The target is a nucleotidyltransferase domain-containing protein from Bacteria.

Target sequence: MNIEISKTEKAVEIIKEEIESKGLKVIKIILFGSRARGDAKEDSDWDLLVLVNKDIPLKIKKEILSNIYRKVAECEKESFEIVITSEKKFLENKNYIGTLSYEVDKEGILIWK

Starting design, an antibody Fv numbered sequentially along each chain: VH: QVQLQQSRAELARPGASVKMSCKASGYTFTRYITQWVKQRPGQALEWIGYIVLFLGKIKNNQKFKDKATLTADKSSSTAYMQLSSLTSDDSAVYYCAREGVLDMYWGQGTTLTVSS VL: DIVLTQSPAILSVTPGDSVSLSCRASQSVDNNLHWYQQRSHESPRLLITYTSTLQSGIPSRFSGNGSGTDFTLNINSVETEDFGMYFCQQDWYYPYTFGGGTKLEIK

Here is the predicted structure of the unmutated complex.
Amino acid sequence: MNIEISKTEKAVEIIKEEIESKGLKVIKIILFGSRARGDAKEDSDWDLLVLVNKDIPLKIKKEILSNIYRKVAECEKESFEIVITSEKKFLENKNYIGTLSYEVDKEGILIWK
Amino acid sequence: QVQLQQSRAELARPGASVKMSCKASGYTFTRYITQWVKQRPGQALEWIGYIVLFLGKIKNNQKFKDKATLTADKSSSTAYMQLSSLTSDDSAVYYCAREGVLDMYWGQGTTLTVSS
Amino acid sequence: DIVLTQSPAILSVTPGDSVSLSCRASQSVDNNLHWYQQRSHESPRLLITYTSTLQSGIPSRFSGNGSGTDFTLNINSVETEDFGMYFCQQDWYYPYTFGGGTKLEIK
Repeated sequence: MNIEISKTEKAVEIIKEEIESKGLKVIKIILFGSRARGDAKEDSDWDLLVLVNKDIPLKIKKEILSNIYRKVAECEKESFEIVITSEKKFLENKNYIGTLSYEVDKEGILIWK
Repeated sequence: QVQLQQSRAELARPGASVKMSCKASGYTFTRYITQWVKQRPGQALEWIGYIVLFLGKIKNNQKFKDKATLTADKSSSTAYMQLSSLTSDDSAVYYCAREGVLDMYWGQGTTLTVSS
Repeated sequence: DIVLTQSPAILSVTPGDSVSLSCRASQSVDNNLHWYQQRSHESPRLLITYTSTLQSGIPSRFSGNGSGTDFTLNINSVETEDFGMYFCQQDWYYPYTFGGGTKLEIK
């Protein structure tokens, strides 16, 4: 397996484990940003949108993200930017120009489902 | 225009193997998931599995893990499914489909007939 | 495996009628329930994703609702091109599963 594929897979595993440990379910993980568009530089972030089954209170979301970033940093040299949103909010916002949901719906790469 | 062109109908004998193709055009093949689905007459569709082309990862329905082998050739934008140890239960129409974030486009199907 | 039970198996209607097609899941699939149309001799076409989100290019006479285990596809004022098979599909649990379908036919 290529090193680049292995790095992305490890981040996906960590994301799923941390979210599911809080009694939530990951629905999809979608790559967006420069790496999805194909205009990334070597030092560009891996931008991941994580769709979950229900809205998460901000306090819990910050805790989940903090744990994810810590564990990814221990395992990976690559820089990740991780956004967590509910499937419902994603669907509500996908048609509004200027939202992240709109960008992801148009240009995202579905990497886990 | 998104298009998935599937290979022609196959006639096979029990115990043989067959490999079907699904050629993508009108989109960047490696940016999408390619799904495989079985449809027997008068029965519900069955999910076979998919390949995440961006990562080269395969997810199989456990029912089909020893029946169907999913592969892809990125240089020709073609997905493949090989069915092994054919029986009459494998007689069906097989579809490939391109899955994006919220949409799906289907090929025209390949009919497999397995007869003794 | 999650069993999706569609009813009725056959629905005979006259163009202009409004109909509802039922899909019941053997356990909750949250909102991860999708509807497909398959006209005679054609491949399936995705109509509705995530219970109620209409796909681009699908006429507004189609709508979906429900949650958990009970889902409905509605067709307001059936048109002649609407006759064919309709399937529900869930992708909440592996393996993904489909319902047995409802045949919408002309009366």

The structures and outcomes described here were all computed, none was measured, and no statement about binding should be taken as an experimental result.

## Trial 1: heavy R31G, I33V and L102D

The first trial combined three heavy-chain mutations, with the starting design as the running best. In CDR-H1, R31 hydrogen-bonded through its side chain to the backbone of target A36 and E107 and packed on I109, while I33 lay against L110 and K113. In CDR-H3, L102 packed on F90, L91 and K94. The triple mutant scored far below the running best, which stood unchanged. The model found no dependable placement for the complex, so the new residues' contacts can't be read. L102D put a charge where a greasy side chain had met F90 and L91, a likely cost, but the three mutations can't be separated.

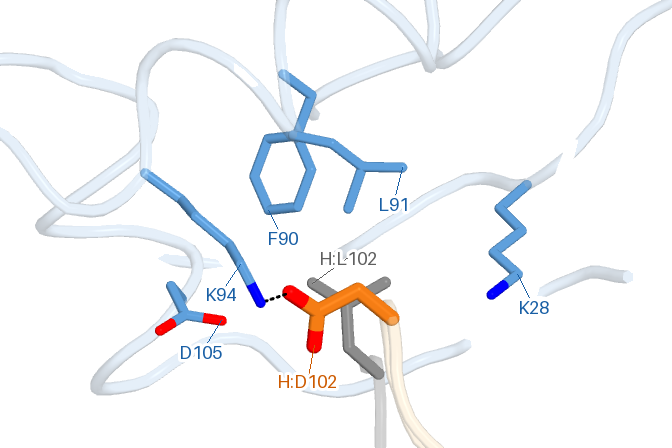
Heavy L102D, with the old side chain in gray, the new one in orange and target residues K28, F90, L91, K94 and D105 in blue. These views use one predicted model apiece and draw its polar contacts as dashes; the text counts only contacts that most of the models share.

## Trial 2: heavy G100D and light Y50F

Heavy G100, in CDR-H3, made only marginal contact with target L110. Light Y50, in CDR-L2, hydrogen-bonded to K28 and packed on E87 and L91. With both mutations the design scored below the running best, and neither was kept. Heavy D100 still only grazed L110. Light F50 packed on E87, K88 and L91 but lost the bond to K28. Phenylalanine has no hydroxyl to replace that bond, which may account for part of the drop, though G100D could share the blame.

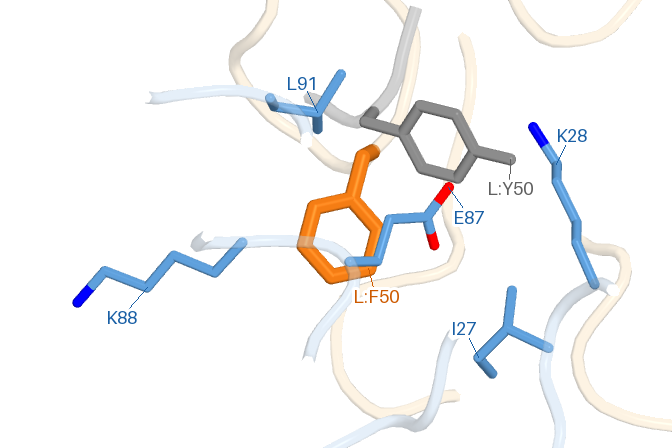
Light Y50F beside target residues I27, K28, E87, K88 and L91.

## Trial 3: light Y96F

This trial made a single mutation in CDR-L3, where light Y96 packed on target K113. The score was level with the running best, and tyrosine was retained. F96 packed on K113 just as Y96 had. The two side chains differ only by a hydroxyl, which had made no recorded contact with the target, so the aromatic ring probably does most of the work here.

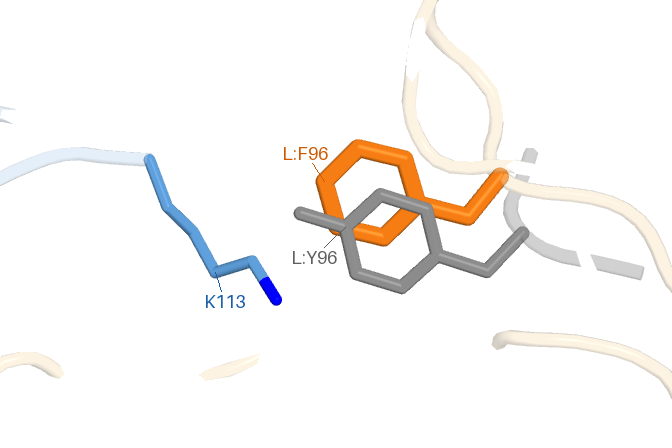
Light Y96F beside target residue K113.

## Trial 4: heavy E99W and light Y96Q

Heavy E99, in CDR-H3, packed on target L110 and K113 and formed a salt bridge with K113. Light Y96 packed on the same lysine. Changing both left the design far below the running best, which did not change. No trustworthy pose emerged, so the fate of either contact is unknown. Tryptophan is much bulkier than glutamate and can't form a salt bridge, while glutamine lacks tyrosine's ring. Either change might have hurt, and this trial can't say which did.

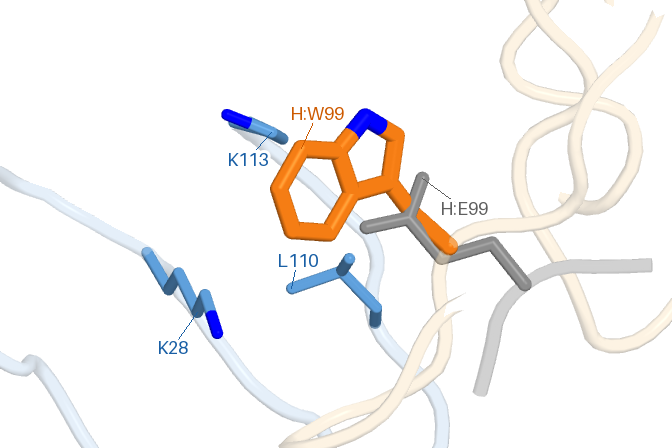
Heavy E99W beside target residues K28, L110 and K113.

## Trial 5: heavy F54E, light Y50V and light Y93E

Heavy F54, in CDR-H2, packed on target L31, I109 and I111. Light Y50 hydrogen-bonded to K28 and packed on E87 and L91, and light Y93, in CDR-L3, just grazed K25. The combination scored below the running best and was dropped. Heavy E54 now touched I5 instead of its three former partners, and neighboring heavy V52 and L55 both lost their packing on I111. Light V50 kept E87 and L91 but not the bond to K28, and light E93 changed little. A charged side chain suits a greasy patch poorly, so F54E is a plausible contributor, though not an isolated one.

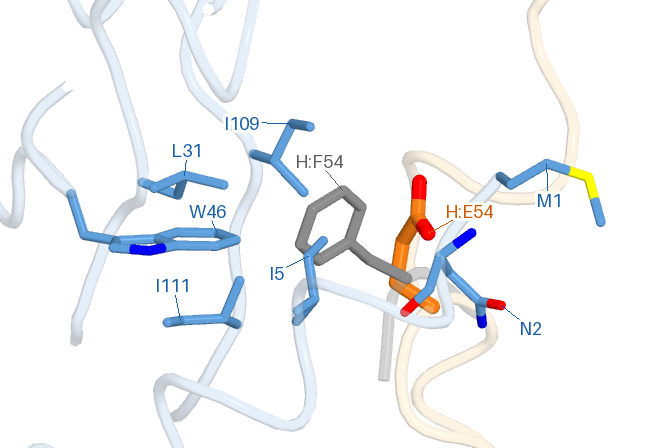
Heavy F54E beside target residues M1, N2, I5, L31, W46, I109 and I111.

## Trial 6: heavy E99S and light Y50W

Two positions already tested received new residues. Heavy E99 still held target K113 by a salt bridge and packed on L110 and K113, and light Y50 still bonded to K28 and packed on E87 and L91. The modelled interface deteriorated badly, leaving the design far below the running best, which was kept. Again the complex had no reliable placement, so no new contacts can be described. Serine is short and uncharged and could not replace the salt bridge, a possible cause, but Y50W was changed alongside it.

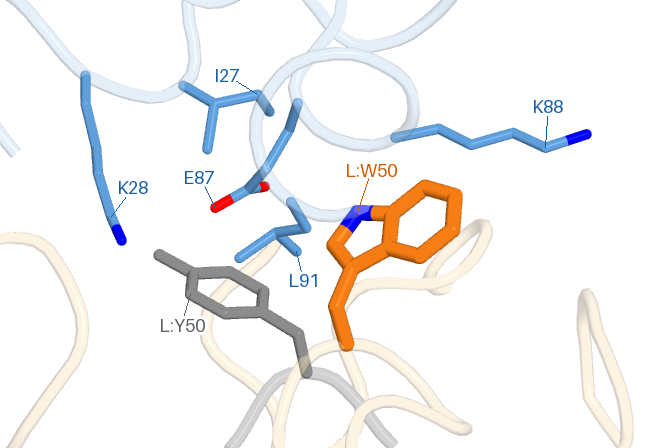
Light Y50W beside target residues I27, K28, E87, K88 and L91.

## Trial 7: heavy V52A

Heavy V52, in CDR-H2, packed on target I111, and this trial trimmed it to alanine with nothing else altered. The design fell far below the running best, so valine stayed. The model no longer settled on a believable pose. Because the mutation was alone, the loss belongs to it. Alanine is smaller and offers less greasy surface to I111, which is the likeliest reason, although so large an effect from so small a change is striking.

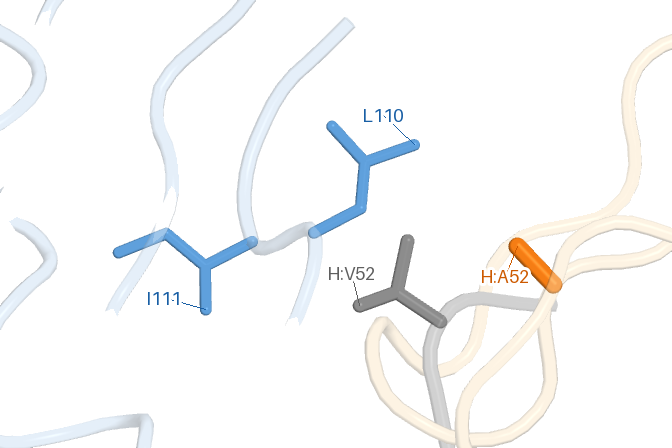
Heavy V52A beside target residues L110 and I111.

## Trial 8: heavy R31K, heavy F54Y and light W92L

Heavy R31 hydrogen-bonded to the backbone of target A36 and E107 and packed on I109, and heavy F54 packed on L31, I109 and I111. In CDR-L3, light W92 packed on K25, I27 and N53, with a hydrogen bond from its own backbone to K25. The triple mutant scored above the running best and replaced it, carrying all three mutations forward. Heavy K31 kept I109 and gained a backbone-to-backbone hydrogen bond with L110. Y54 kept all three partners, while light L92 kept only its packing on K25. Elsewhere, heavy E99 added a salt bridge with K28, heavy G100 added a backbone hydrogen bond to K28, and light D91 now packed on K113. The stronger hold on K28 may explain the gain, but no single mutation can be credited.

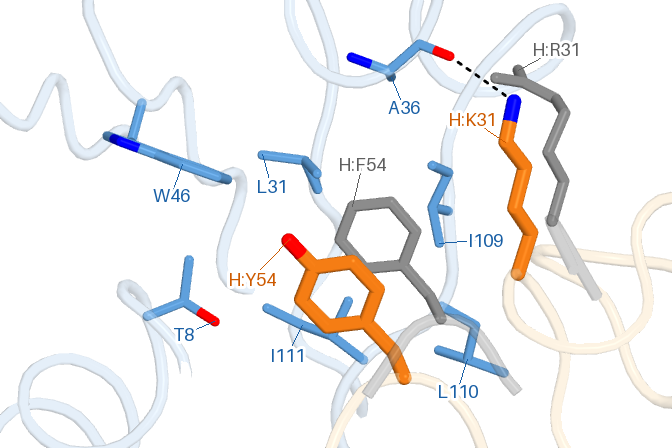
Heavy F54Y and R31K beside target residues T8, L31, A36, W46, I109, L110 and I111.

## Trial 9: heavy Y50S and light Y96F

Heavy Y50, in CDR-H2, packed on target K113 and hydrogen-bonded through its side chain to that residue's backbone. Light Y96 also packed on K113. The double mutant matched the running best without passing it, so both tyrosines remained. Heavy S50 had no lasting contact with the target, while light F96 stayed on K113. Several other binder residues, including heavy E99 and light D91, also hold K113, which may be why losing one contact cost so little.

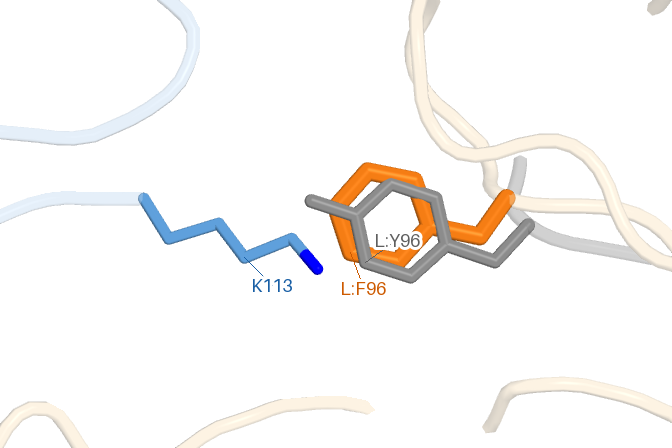
Light Y96F beside target residue K113.

## Trial 10: heavy K57T and light T53H

Heavy K57, in CDR-H2, packed on target E9 and formed a salt bridge with it. Light T53, in CDR-L2, packed on L91. With both changed, the design scored above the running best and took its place, so T57 and H53 were carried forward. Heavy T57 made no stable contact, and the salt bridge with E9 was gone. Light H53 packed on both L91 and K94, and heavy L55 picked up I5. Histidine's larger ring offers more surface than threonine, which may have helped, but the two mutations were never separated.

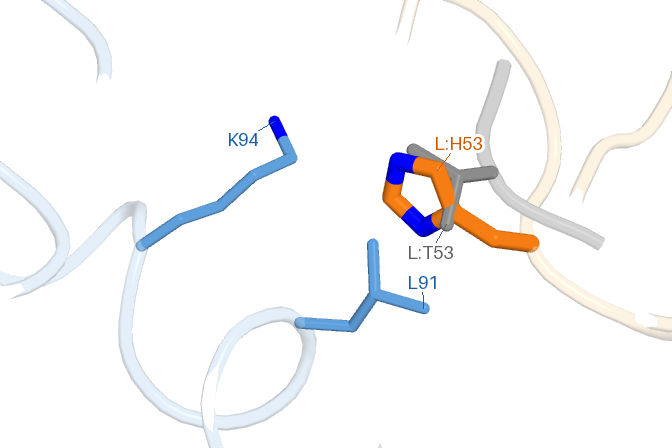
Light T53H beside target residues L91 and K94.

## Trial 11: heavy V52A, heavy Y54L and light N31S

Heavy V52 packed on target I111, heavy Y54 packed on L31, I109 and I111, and light N31, in CDR-L1, only brushed E87. The combined mutant scored far below the running best, and none of it was kept. Heavy A52 and light S31 had no steady contact, and heavy L54 touched I5 alone. Heavy K31 lost its backbone bond with L110, L55 lost E9, and E99 lost its salt bridge with K28. V52A had been just as damaging by itself in the starting design, so the smaller side chain is again a likely factor, with Y54L possibly adding to it.

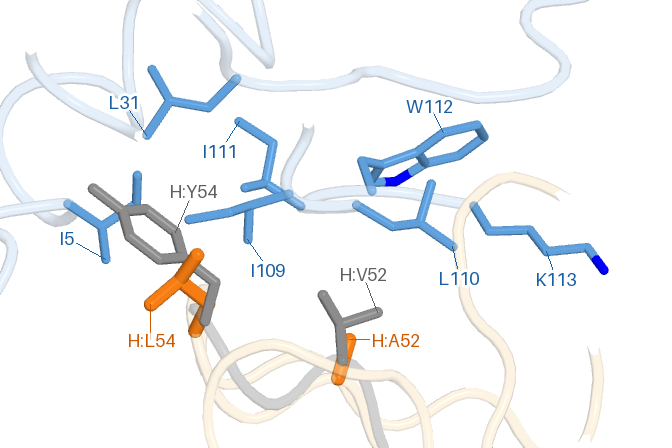
Heavy Y54L and V52A beside target residues I5, L31, I109, L110, I111, W112 and K113.

## Trial 12: heavy I33R and L55I

Heavy I33 packed on target L110 and K113, and heavy L55 packed on I5, E9 and I111. This pair also fell far below the running best, which was unchanged. R33 still lay against L110 and K113, but its positive charge now sat close to the lysine's. I55 kept only I111. Heavy E99 gained packing on L110 and light Y96 a hydrogen bond to the backbone of K113, while heavy K31 lost its bond with L110, Y50 its packing on K113 and V52 its packing on I111. Repulsion between R33 and K113 is the likeliest problem, though L55I may have contributed.

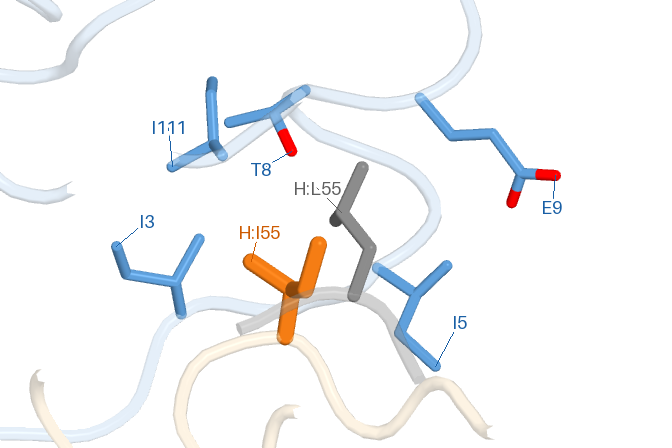
Heavy L55I beside target residues I3, I5, T8, E9 and I111.

## Trial 13: heavy L102V

Heavy L102 packed on target F90, L91 and K94, and here it alone was changed. The score rose above the running best, and V102 was carried forward in the new one. Valine touched the same three target residues. The contacts therefore don't explain the gain; all that can be said is that a slightly smaller greasy side chain still suited this spot.

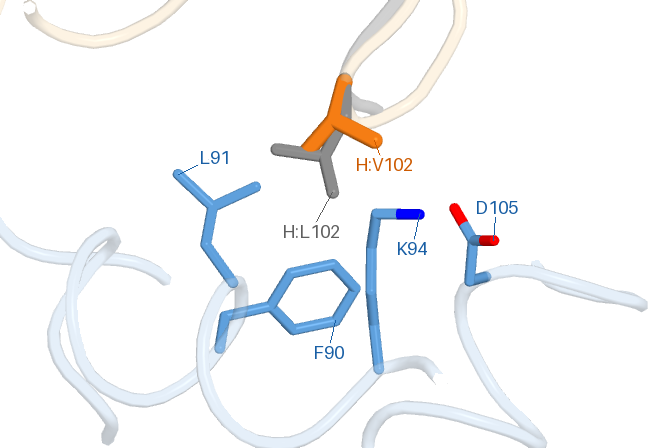
Heavy L102V beside target residues F90, L91, K94 and D105.

## Trial 14: heavy Y32L

Heavy Y32, in CDR-H1, made only slight contact with target L110. Replacing it with leucine sent the design far below the running best, so tyrosine was retained. L32 had no steady contact, heavy E99 lost its packing on K28, and heavy V102 lost L91. So large a fall from a residue that hardly met the target is not fully explained by contacts. Tyrosine's ring may matter more for supporting the neighboring loops than for touching the target.

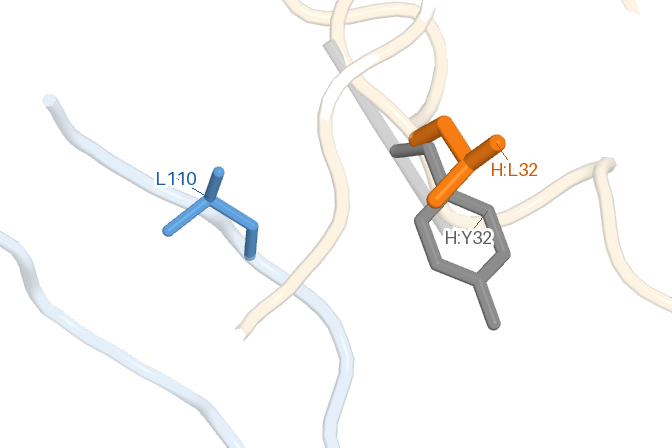
Heavy Y32L beside target residue L110.

## Trial 15: heavy Y32N and light N32R

The same heavy tyrosine was changed again, together with light N32 in CDR-L1, which just grazed target I27. The design scored far below the running best, and both original residues stayed. Heavy N32 actually gained contacts, packing on I109 and hydrogen-bonding through its side chain to the backbone of L110, and light R32 packed on I27. Heavy F29, E99 and V101 gained packing on I109, L110 and G108 respectively. Against that, heavy K31 lost both I109 and its bond with L110, and Y54 lost I111. New contacts did not rescue the design, which fits a need for an aromatic ring at heavy 32, though N32R may also have hurt.

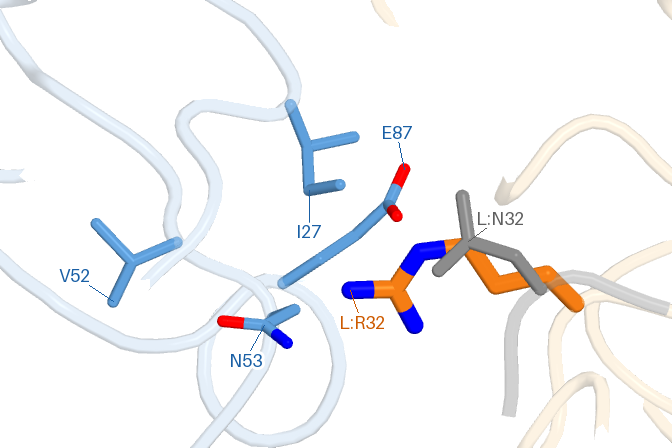
Light N32R beside target residues I27, V52, N53 and E87.

## Trial 16: heavy E99Q and light D30E

In the running best, heavy E99 packed on target K28 and K113 and formed salt bridges with both. Light D30, in CDR-L1, hydrogen-bonded to N53. The double mutant scored about level, so neither mutation was adopted. Q99 packed on L110 and K113 without either salt bridge, and light E30 kept its bond to N53. Heavy K31 exchanged its backbone bond with L110 for a side-chain bond to the backbone of A36. Heavy V101 gained G108 and light Y50 gained K88, while heavy G100 lost its bond to K28 and V102 lost L91. Glutamine is polar and close to glutamate in size, which may be why the swap was tolerated.

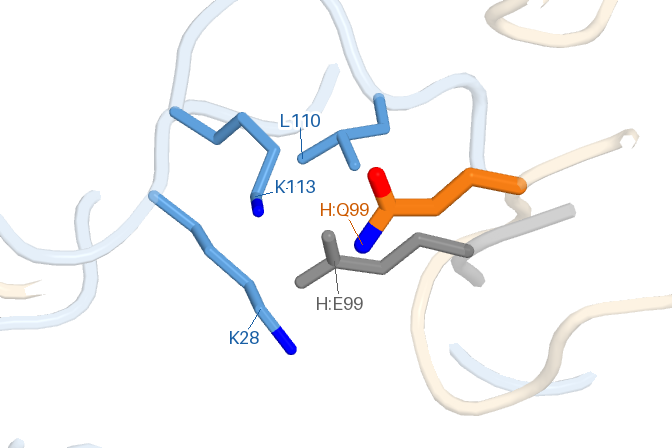
Heavy E99Q beside target residues K28, L110 and K113.

## Trial 17: heavy K31E, heavy Y50F and light Y93W

Heavy K31 packed on target I109 and shared a backbone-to-backbone bond with L110. Heavy Y50 packed on K113 and bonded to its backbone, and light Y93 packed on K25. Together the three mutations scored below the running best, which stood. E31 kept I109 but not the bond with L110, F50 kept only its packing on K113, and light W93 stayed on K25. Heavy E99 lost K28 but gained L110, G100 lost its bond to K28, V101 gained G108, and light N32 bonded to E87. Reversing the charge at heavy 31, near the target's acidic E107, is a possible cause, but not an isolated one.

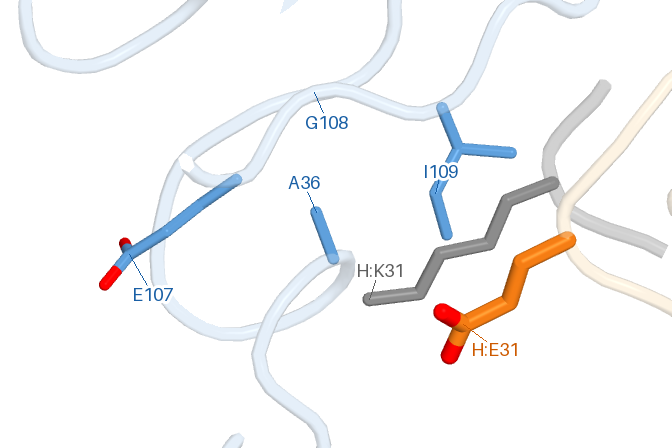
Heavy K31E beside target residues A36, E107, G108 and I109.

## Trial 18: heavy E99W

This time E99W was tried alone, replacing the glutamate that packed on and bridged target K28 and K113. The design scored below the running best, and E99 remained. W99 packed on K113 only. Heavy K31 lost its bond with L110 but gained one to the backbone of A36, I33 lost K113, and G100 lost K28, while light N32 bonded to E87 and light Y50 gained K88. Glutamine, also uncharged, had been tolerated alongside D30E, so tryptophan's bulk is the more likely fault.

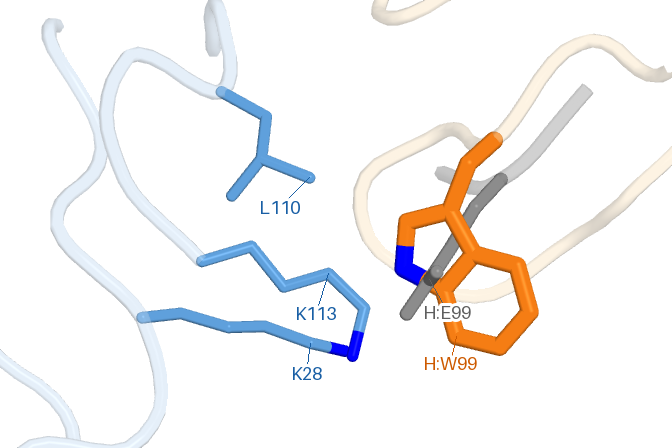
Heavy E99W beside target residues K28, L110 and K113.

## The best design

The best design overall was the one from trial 13. It carried heavy R31K, F54Y, K57T and L102V with light T53H and W92L, and it scored far above the start, with a confidently modelled interface.

Final design: VH: QVQLQQSRAELARPGASVKMSCKASGYTFTKYITQWVKQRPGQALEWIGYIVLYLGTIKNNQKFKDKATLTADKSSSTAYMQLSSLTSDDSAVYYCAREGVVDMYWGQGTTLTVSS VL: DIVLTQSPAILSVTPGDSVSLSCRASQSVDNNLHWYQQRSHESPRLLITYTSHLQSGIPSRFSGNGSGTDFTLNINSVETEDFGMYFCQQDLYYPYTFGGGTKLEIK

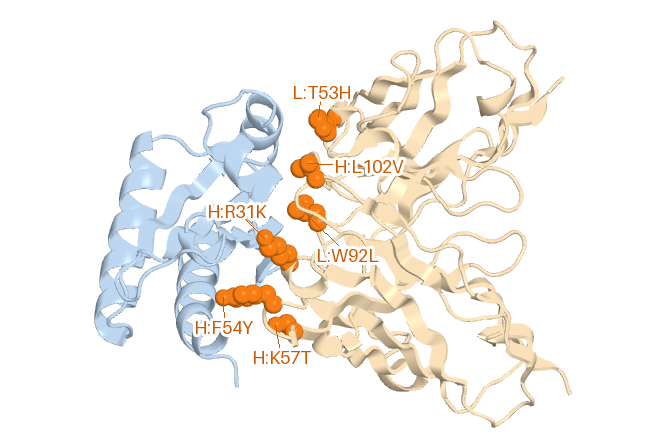
The whole final complex, with the target in pale blue, the binder in pale orange and the side chains that differ from the start as orange spheres.

## What this target wants from a binder

The predictions favored greasy, well-fitted side chains from the heavy chain against target L31, I109 and I111. Valine at heavy 52 was the clearest case, since alanine failed badly alone and again in company. An aromatic residue at heavy 54 kept all three contacts, whereas glutamate and leucine lost them in combinations that scored lower. Isoleucine at 33 and leucine at 55 look worth keeping, though the evidence against their replacements came from combined trials. At heavy 102, valine beat leucine in a clean comparison against F90, L91 and K94.

The target's lysines, K28 and K113, favored an acidic or at least polar residue of moderate size at heavy 99. Glutamate served well, glutamine was level alongside D30E, and tryptophan scored lower by itself. Light D91 and Y94 also held K113 in the final model but were never varied. Light 96 suited an aromatic ring, with tyrosine and phenylalanine equivalent. Light Y50 is best left alone for now, as every replacement came in a lower-scoring combination.

Heavy Y32 deserves protection despite its slight contact, because leucine alone was very costly. Lysine at heavy 31, histidine at light 53 and leucine at light 92 arrived in successful groups, so their separate worth is unknown. The salt bridge from heavy K57 to E9 appeared dispensable in the same way.

The predictions advise against trimming heavy 52, crowding heavy 99, or removing the ring at heavy 32. With less certainty, they also advise against placing positive charge beside K113 or any charge against the greasy surface.